# Substitutions in a minibinder against a ribosomal subunit interface protein

The target is the ribosomal subunit interface protein from Gemmataceae.

Target sequence: MIFQVRTDNHIKNSAELGESIRATVEASIAPRFGDRLRRVEVYLEDMNAEKGGIDTRCSIEVHLAGRPAVAAHDDASDVDTAVDGAIEKVMRVLEHQLGKQEGRAGHTSAAGDEGL

Starting binder sequence: MEIEITSPEKLKKFLEILEEIEKVVSDEKDGYILYNVRYSASPNRGENVYFFLNPDDPKQKAISERLERELQ

Folding the sequences together gives this model.
């Protein structure tokens, strides 16, 4: 697996932050999808730096072998919470995608599959 | 192992090497070496890229040596 962490200019992208996020994402996604997991991209941005009350957005894009990329995001007051929320959402998208492949009647809404 | 890239030329080289890394990556990491390649496309953006390479695999060892030779 290749893991990438990007940040905007308001969030310090230290090696410690990147490793912490990598470990959290791997622990959450790899048990279910690790044999197909090719690349994960994480993007962190500060949505309200000027207003205070920091709103962090975490966007996650997951690339499984032989499947279209899937993405989700979450907003929270801190990085760790935004990361956890984005993981939960992207896991739901991945599980719906698998359900569609396995099921005859998997009519997941387009809104749940963003860009599909 | 940490590698920091500060030039556009080295970034281009890293992106070429990264295509080769994508061909050999696996879920296994026991006995593998963790690489962290860091770069900024601009003063206002940062990126960390992580991957494991197996030092006992000849292809992956060659990639490790290329990373250290070309990006240092």
């Amino acid at each position: 697996m290749i893991f990438q962490v990007r940040t905007d200019n308001h969030i310090k992208n230290s090696a410690e932050l990147g490793e912490s996020i990598r470990a959290t994402v791997e622990a959450s996604i790899a048990p279910r999808f690790g044999d197909r997991l090719r690349r994960v991209e994480v993007y962190l941005e500060d949505m309200n730096a000027e207003k205070g009350g920091i709103d962090t957005r975490c966007s996650i894009e997951v690339h499984l072998a032989g499947r279209p990329a899937v993405a989700a995001h979450d907003d929270a007051s801190d990085v760790d919470t935004a990361v956890d929320g984005a993981i939960e959402k992207v896991m739901r998208v991945l599980e719906h995608q698998l359900g569609k492949q396995e099921g005859r009647a998997g009519h997941t809404s387009a809104a749940g599959d963003e860009g599909l | 192992m940490e590698i920091e890239i500060t030039s556009p030329e080295k970034l281009k080289k890293f992106l070429e090497i990264l295509e080769e890394i994508e061909k050999v990556v696996s879920d296994e990491k026991d006995g593998y070496i963790l690489y962290n390649v860091r770069y900024s496309a601009s003063p206002n953006r940062g990126e960390n890229v992580y991957f494991f390479l197996n030092p006992d695999d000849p292809k992956q060892k060659a990639i490790s040596e290329r990373l250290e030779r070309e990006l240092q």

All structures and binding effects described here are computed, not measured.

1. The starting binder, which is the first parent sequence, receives Leu18Val, Glu22Leu and Val49Lys. Its helical Leu18 and Glu22 rest on target Ile2, Glu22 forms a salt bridge with target Arg39, and Val49, in the third strand, touches target Gln4. Predicted affinity after these substitutions is greatly reduced. No reliable complex emerges, possibly because packing and a charge pair are disturbed together.

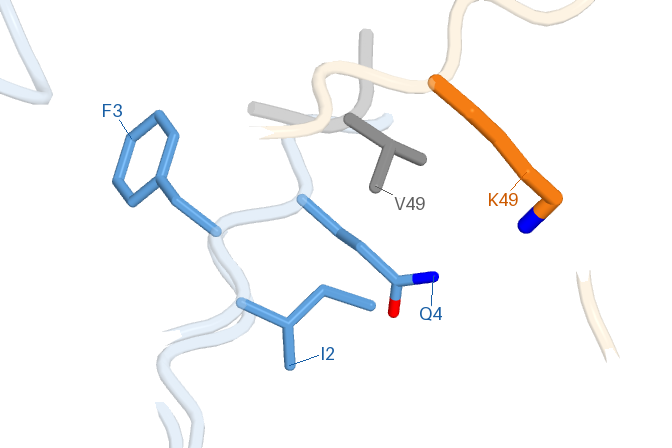
Val49Lys, with the old side chain gray, the new one orange, and target Ile2, Phe3 and Gln4 blue. Throughout, dashed lines are the polar contacts of just the one model drawn; the text counts only contacts that most of the models share.

2. Ser26Leu and Lys29Asp alter a binder loop. Ser26 shares a backbone hydrogen bond with target Met1, while Lys29 pairs with target Glu26 near target Arg22. The net result is poorer predicted binding. The binder's placement becomes uncertain; its Asp29 may repel target Glu26.

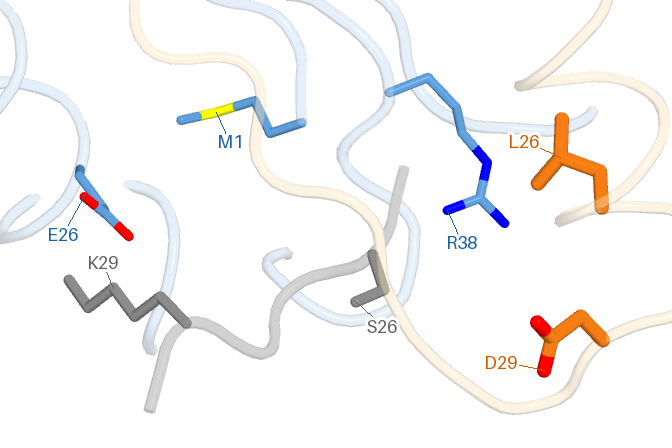
Ser26Leu and Lys29Asp, overlaid on the parent pose, with target Met1, Glu26 and Arg38.

3. Glu47Asp shortens a third-strand residue that hydrogen-bonds to target Gln4 and lies against target Arg6. The substitution is a predicted gain for binding and is carried forward. Asp47 keeps both contacts and adds a salt bridge to that arginine, suggesting that the shorter chain positions its charge better. Binder Glu28 also gains a salt bridge to target Arg22, and binder Tyr39 a hydrogen bond to target Gln4.

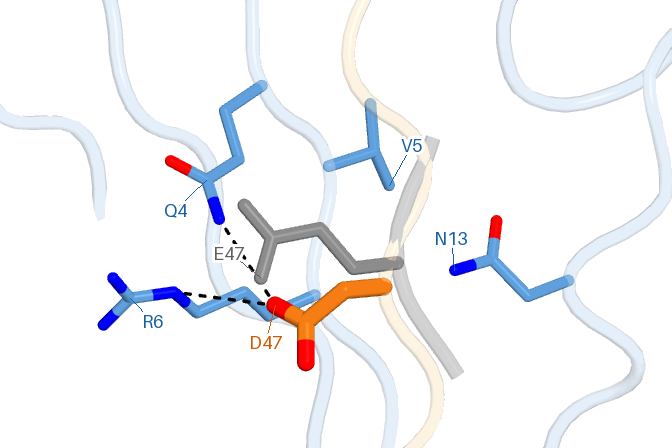
Glu47Asp with target Gln4, Val5, Arg6 and Asn13.

4. Ile21Met changes a helix residue resting on target Ile2, and Phe52Tyr a strand residue against target Arg22. Modelled binding is sharply down from the parent sequence. No dependable structure results, and the contacts do not explain why such conservative changes cost so much.

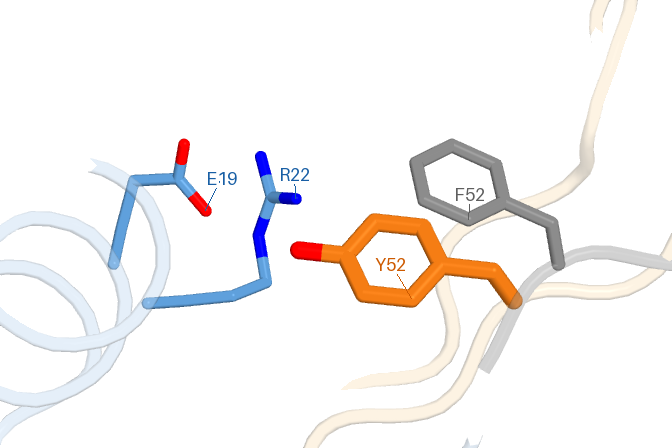
Phe52Tyr, overlaid on the parent pose, with target Glu19 and Arg22.

5. Glu28His, Leu34Phe and Phe51Ile come together. Binder Glu28 pairs with target Arg22, Leu34 grazes target Glu19, and Phe51 brushes target Met1 and Ile2. Expected affinity is greatly diminished relative to the parent sequence. The complex is poorly defined; removing the salt bridge's acid is one possible cause.

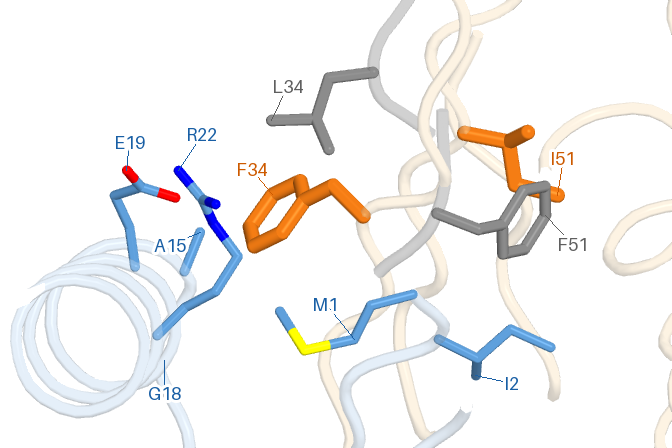
Leu34Phe and Phe51Ile, overlaid on the parent pose, with target Met1, Ile2 and Glu19.

6. This trial combines Leu18Glu, Asn36Ile and Tyr50Trp. Binder Leu18 lightly touches target Ile2 and Arg39, and Asn36 grazes target Ala15. Binder Tyr50 pairs backbones with target Phe3, lies against target Phe3, Gly18 and Arg22, and hydrogen-bonds to the target helix backbone. Computed affinity turns out much lower. No convincing arrangement is found, perhaps because tryptophan fits the tyrosine's site poorly, though its effect is not isolated.

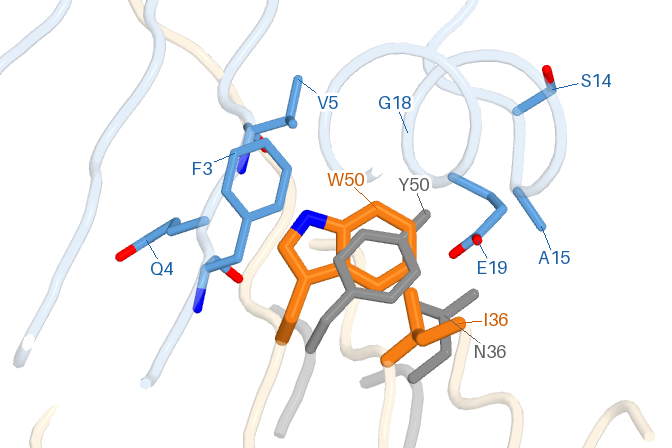
Tyr50Trp and Asn36Ile, overlaid on the parent pose, with target Phe3, Ala15 and Gly18.

7. Leu34Tyr replaces a second-strand residue that just reaches target Glu19. Predicted affinity after the substitution is reduced. Tyr34 hydrogen-bonds to that glutamate, but binder Tyr50 loses its bond to the backbone of target Ala15, so the new contact may not repay the disturbance.

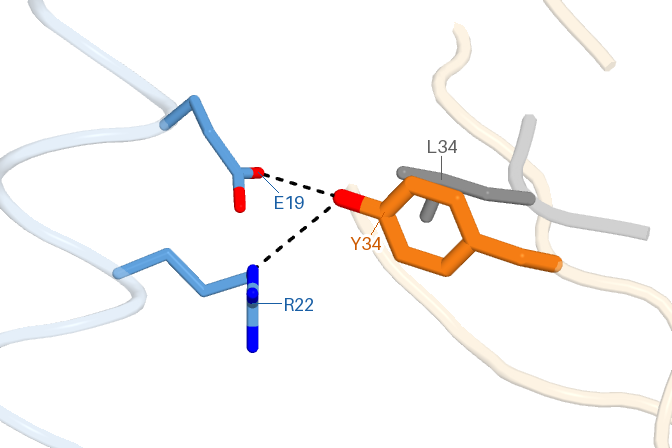
Leu34Tyr with target Glu19 and Arg22.

8. Glu28Ser and Asn44Asp affect two binder loops, where Glu28 pairs with target Arg22 and Asn44 shares a backbone bond with target Asn9. The upshot is far poorer predicted binding. No trustworthy contacts can be assigned. As in trial 5, losing the acid at position 28 is a plausible but unisolated cause.

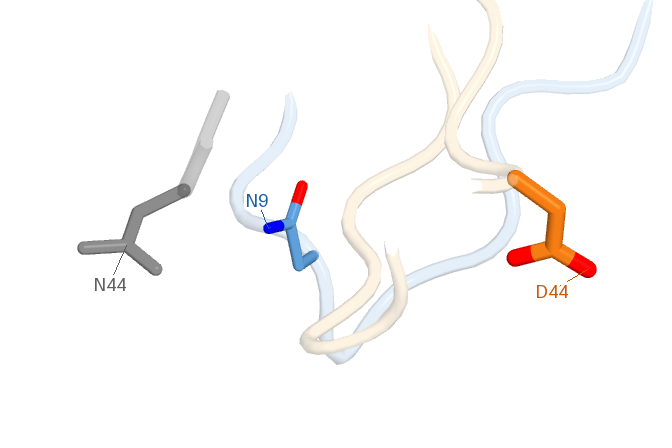
Asn44Asp, overlaid on the parent pose, with target Asn9.

9. Asp27Leu, Arg38His and Asp47Leu replace three charged binder residues. Asp27 lies near target Asp35, Arg38 grazes target Asn13, and Asp47 engages target Gln4 and Arg6. The combination is a large predicted loss for binding. The binder finds no clear position, perhaps partly because leucine cannot reproduce the polar bonds of Asp47.

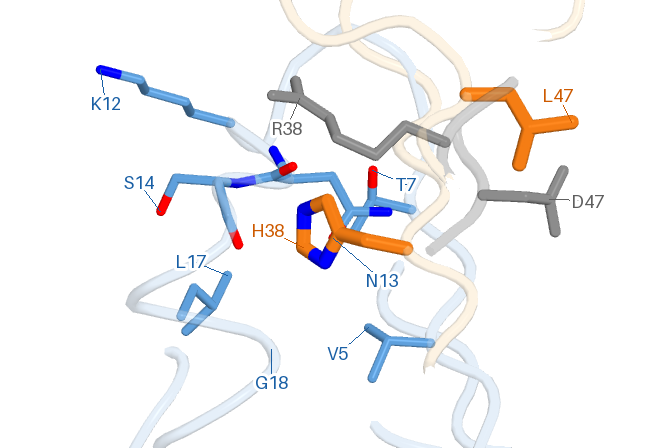
Arg38His and Asp47Leu, overlaid on the parent pose, with target Val5, Thr7 and Asn13.

10. Leu18Ala accompanies Asn48His. Binder Leu18 skims target Ile2 and Arg39, while Asn48 pairs backbones with target Val5 and hydrogen-bonds to the backbone and side chain of target Asn13. Modelled binding is far below that of the parent sequence. The bound geometry is unresolved; histidine may fail to mimic the amide, and alanine offers less packing surface.

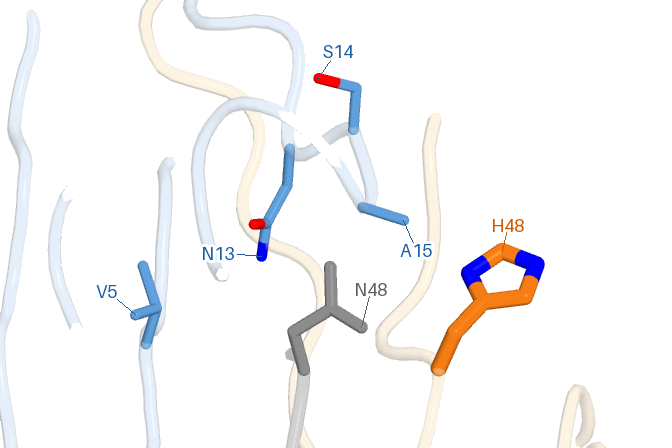
Asn48His, overlaid on the parent pose, with target Val5 and Asn13.

11. Asn48Met alone changes the same partner of target Val5 and Asn13. Expected affinity is diminished relative to the parent sequence. Methionine keeps the backbone pairing and leans on target Ser14 and Ala15, but the bonds to target Asn13 disappear, as does that between binder Gly46 and target Thr7. Nonpolar contact apparently cannot replace the amide's hydrogen bonds.

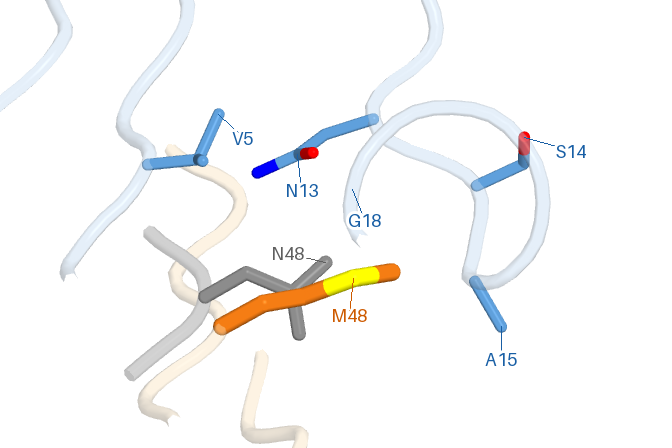
Asn48Met with target Val5, Asn13, Ser14 and Ala15.

12. Val25Ala, Leu34Tyr and Gly46Val are combined. Binder loop residue Val25 touches target Met1 and Ile2, Leu34 grazes target Glu19, and the Gly46 backbone bonds to target Thr7 and Asn13. Computed affinity turns out higher, and all three enter the parent sequence. Ala25 makes a backbone bond with target Met1, Tyr34 bonds to target Glu19, and Val46 adds packing against target Asn13. Binder Glu22 gains packing on target Arg39, although binder Tyr50 loses several contacts with the target helix. Since Leu34Tyr alone is unfavorable, the benefit probably involves one or both of its companions.

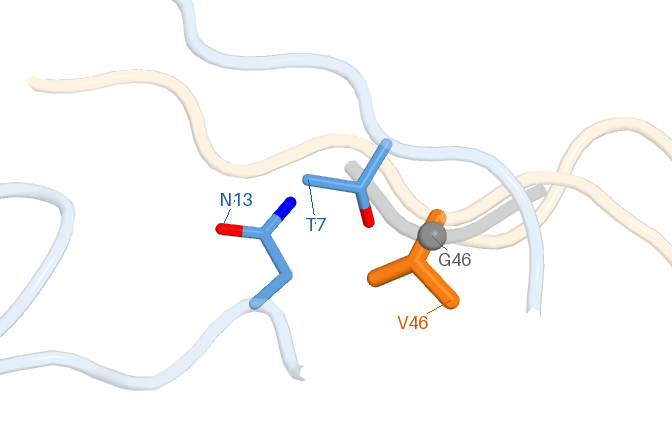
Gly46Val with target Thr7 and Asn13.

13. Asp27Ser, Arg45Asp and Pro55Val follow. Binder Asp27 now brushes target Met1, Arg45 sits near the like-charged target Arg6, and Pro55 has no persistent contact. Predicted affinity is roughly retained, and the parent sequence stands. Asp45 lies against target Arg6 without a salt bridge, which may explain why reversing the charge brings no evident benefit.

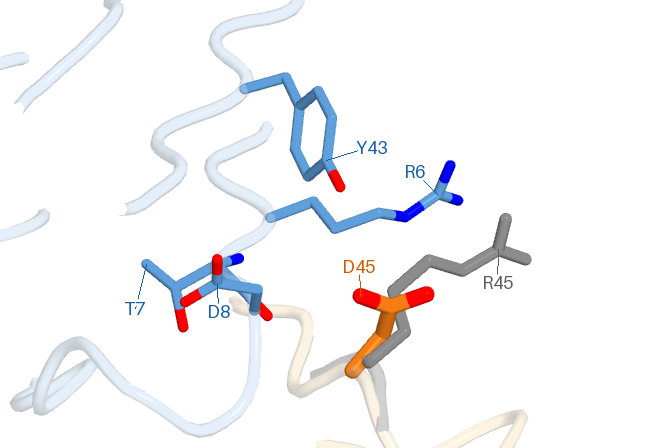
Arg45Asp with target Arg6, Asp8 and Tyr43.

14. Glu22Met, Arg45Asp and Val46Asp are made together. Binder Glu22 contacts target Ile2 and Arg38 and pairs with target Arg39; Arg45 neighbors target Arg6, and Val46 rests on target Asn13. Predicted affinity after these changes is greatly reduced, with no credible docking. Because Arg45Asp is tolerated in trial 13, suspicion falls on removing the charge at 22 or adding one at 46.

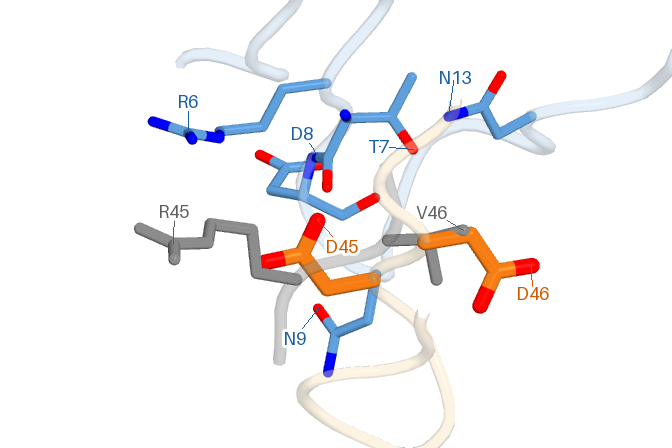
Val46Asp and Arg45Asp, overlaid on the parent pose, with target Arg6, Asp8 and Asn13.

15. Glu22Asp shortens the helical acid paired with target Arg39. On balance, predicted binding is essentially unaffected, and the substitution is not kept. Asp22 still touches target Ile2 but pairs with target Arg38 instead, suggesting that either arginine can serve.

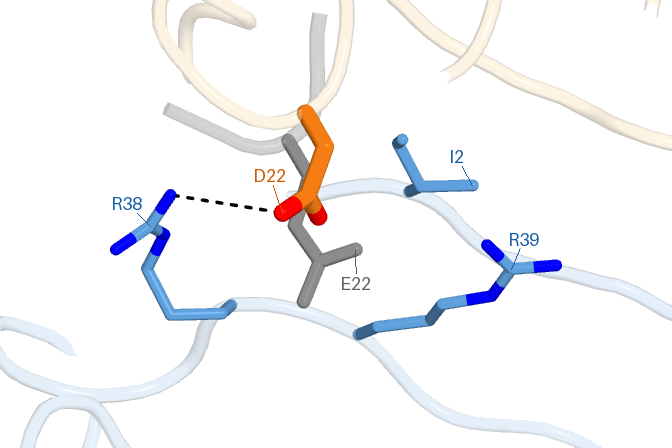
Glu22Asp with target Ile2, Arg38 and Arg39.

16. Asn44Gln lengthens the loop residue whose backbone bonds to target Asn9. The substitution is predicted to be about neutral for binding and is not adopted. Gln44 keeps that bond, as is reasonable for a contact made without the side chain.

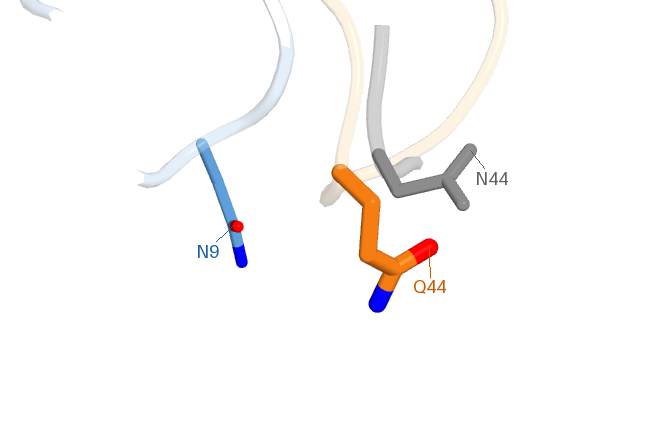
Asn44Gln with target Asn9.

17. Asn44Ser and Val49Thr change the binder residues touching target Asn9 and Gln4, respectively. Modelled binding is down from the parent sequence. Ser44 keeps its backbone bond, and Thr49 hydrogen-bonds to target Gln4, but binder Tyr39 and Asp47 lose their bonds to that glutamine. The threonine hydroxyl may compete for it, although serine could also contribute.

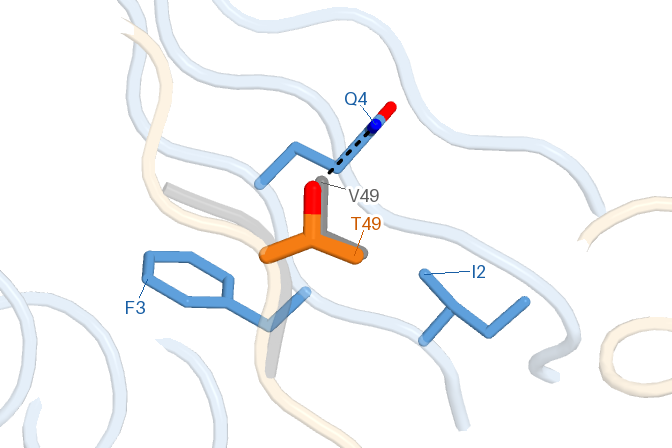
Val49Thr with target Ile2, Phe3 and Gln4.

18. Ile21Met and Phe52Tyr are applied to the current parent sequence, in which Ile21 rests on target Ile2 and Phe52 on target Arg22. Expected affinity is improved, and both are kept. The new residues only graze those partners. Binder Glu22 gains a hydrogen bond to target His63 while leaving target Ile2, binder Asn48 gains packing against target Asn13, and binder Tyr34 loses its bond to target Glu19. These contacts do not clearly explain the reversal from trial 4, which presumably depends on the substitutions adopted in trial 12.

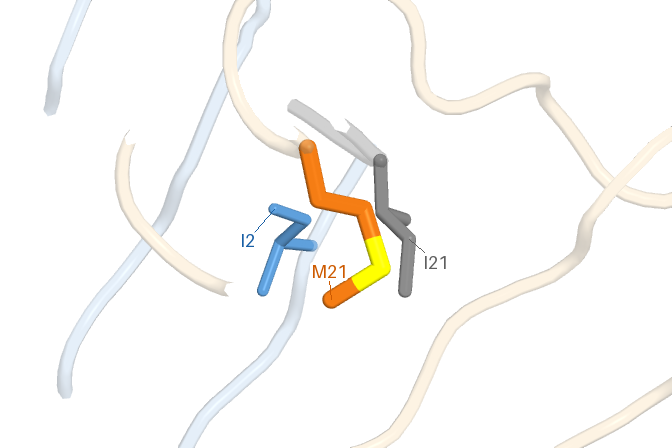
Ile21Met with target Ile2.

The best design carries Ile21Met, Val25Ala, Leu34Tyr, Gly46Val, Glu47Asp and Phe52Tyr. It is predicted to bind far better than the starting binder, with a confidently modelled interface.

Final binder sequence: MEIEITSPEKLKKFLEILEEMEKVASDEKDGYIYYNVRYSASPNRVDNVYFYLNPDDPKQKAISERLERELQ

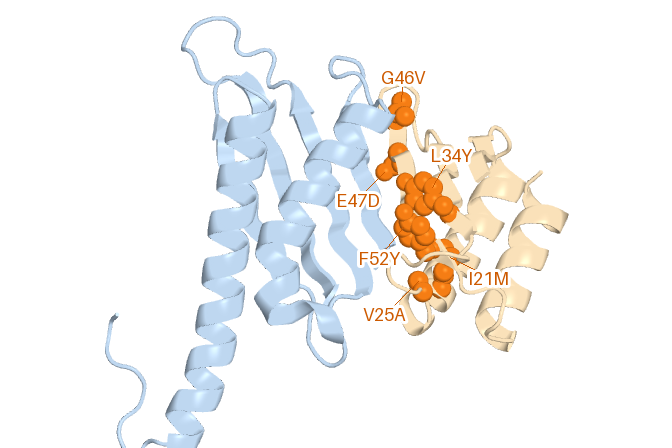
The final complex, with the target pale blue, the binder pale orange, and side chains that differ from the start as orange spheres.

The predictions favor a binder whose residues 44 to 50 pair backbones with the target from Phe3 to Asn9. Along this binder segment they prefer aspartate at 47 for target Gln4 and Arg6, and asparagine at 48 for target Asn13. Evidence from combined substitutions also supports valine at 46 and 49, and tyrosine at 50 against target Phe3 and Gly18. Binder position 44 accepts either amide side chain.

Elsewhere, the favored designs keep acids at binder positions 22, facing target Arg38 or Arg39, and 28, facing target Arg22, with binder Leu18 beside target Ile2. The predictions argue against removing these acids or trading established hydrogen bonds for new contacts, especially around target Gln4 and Asn13. Preferences at binder positions 21, 34 and 52 appear to depend on the surrounding sequence, so they are best reassessed whenever the parent sequence changes.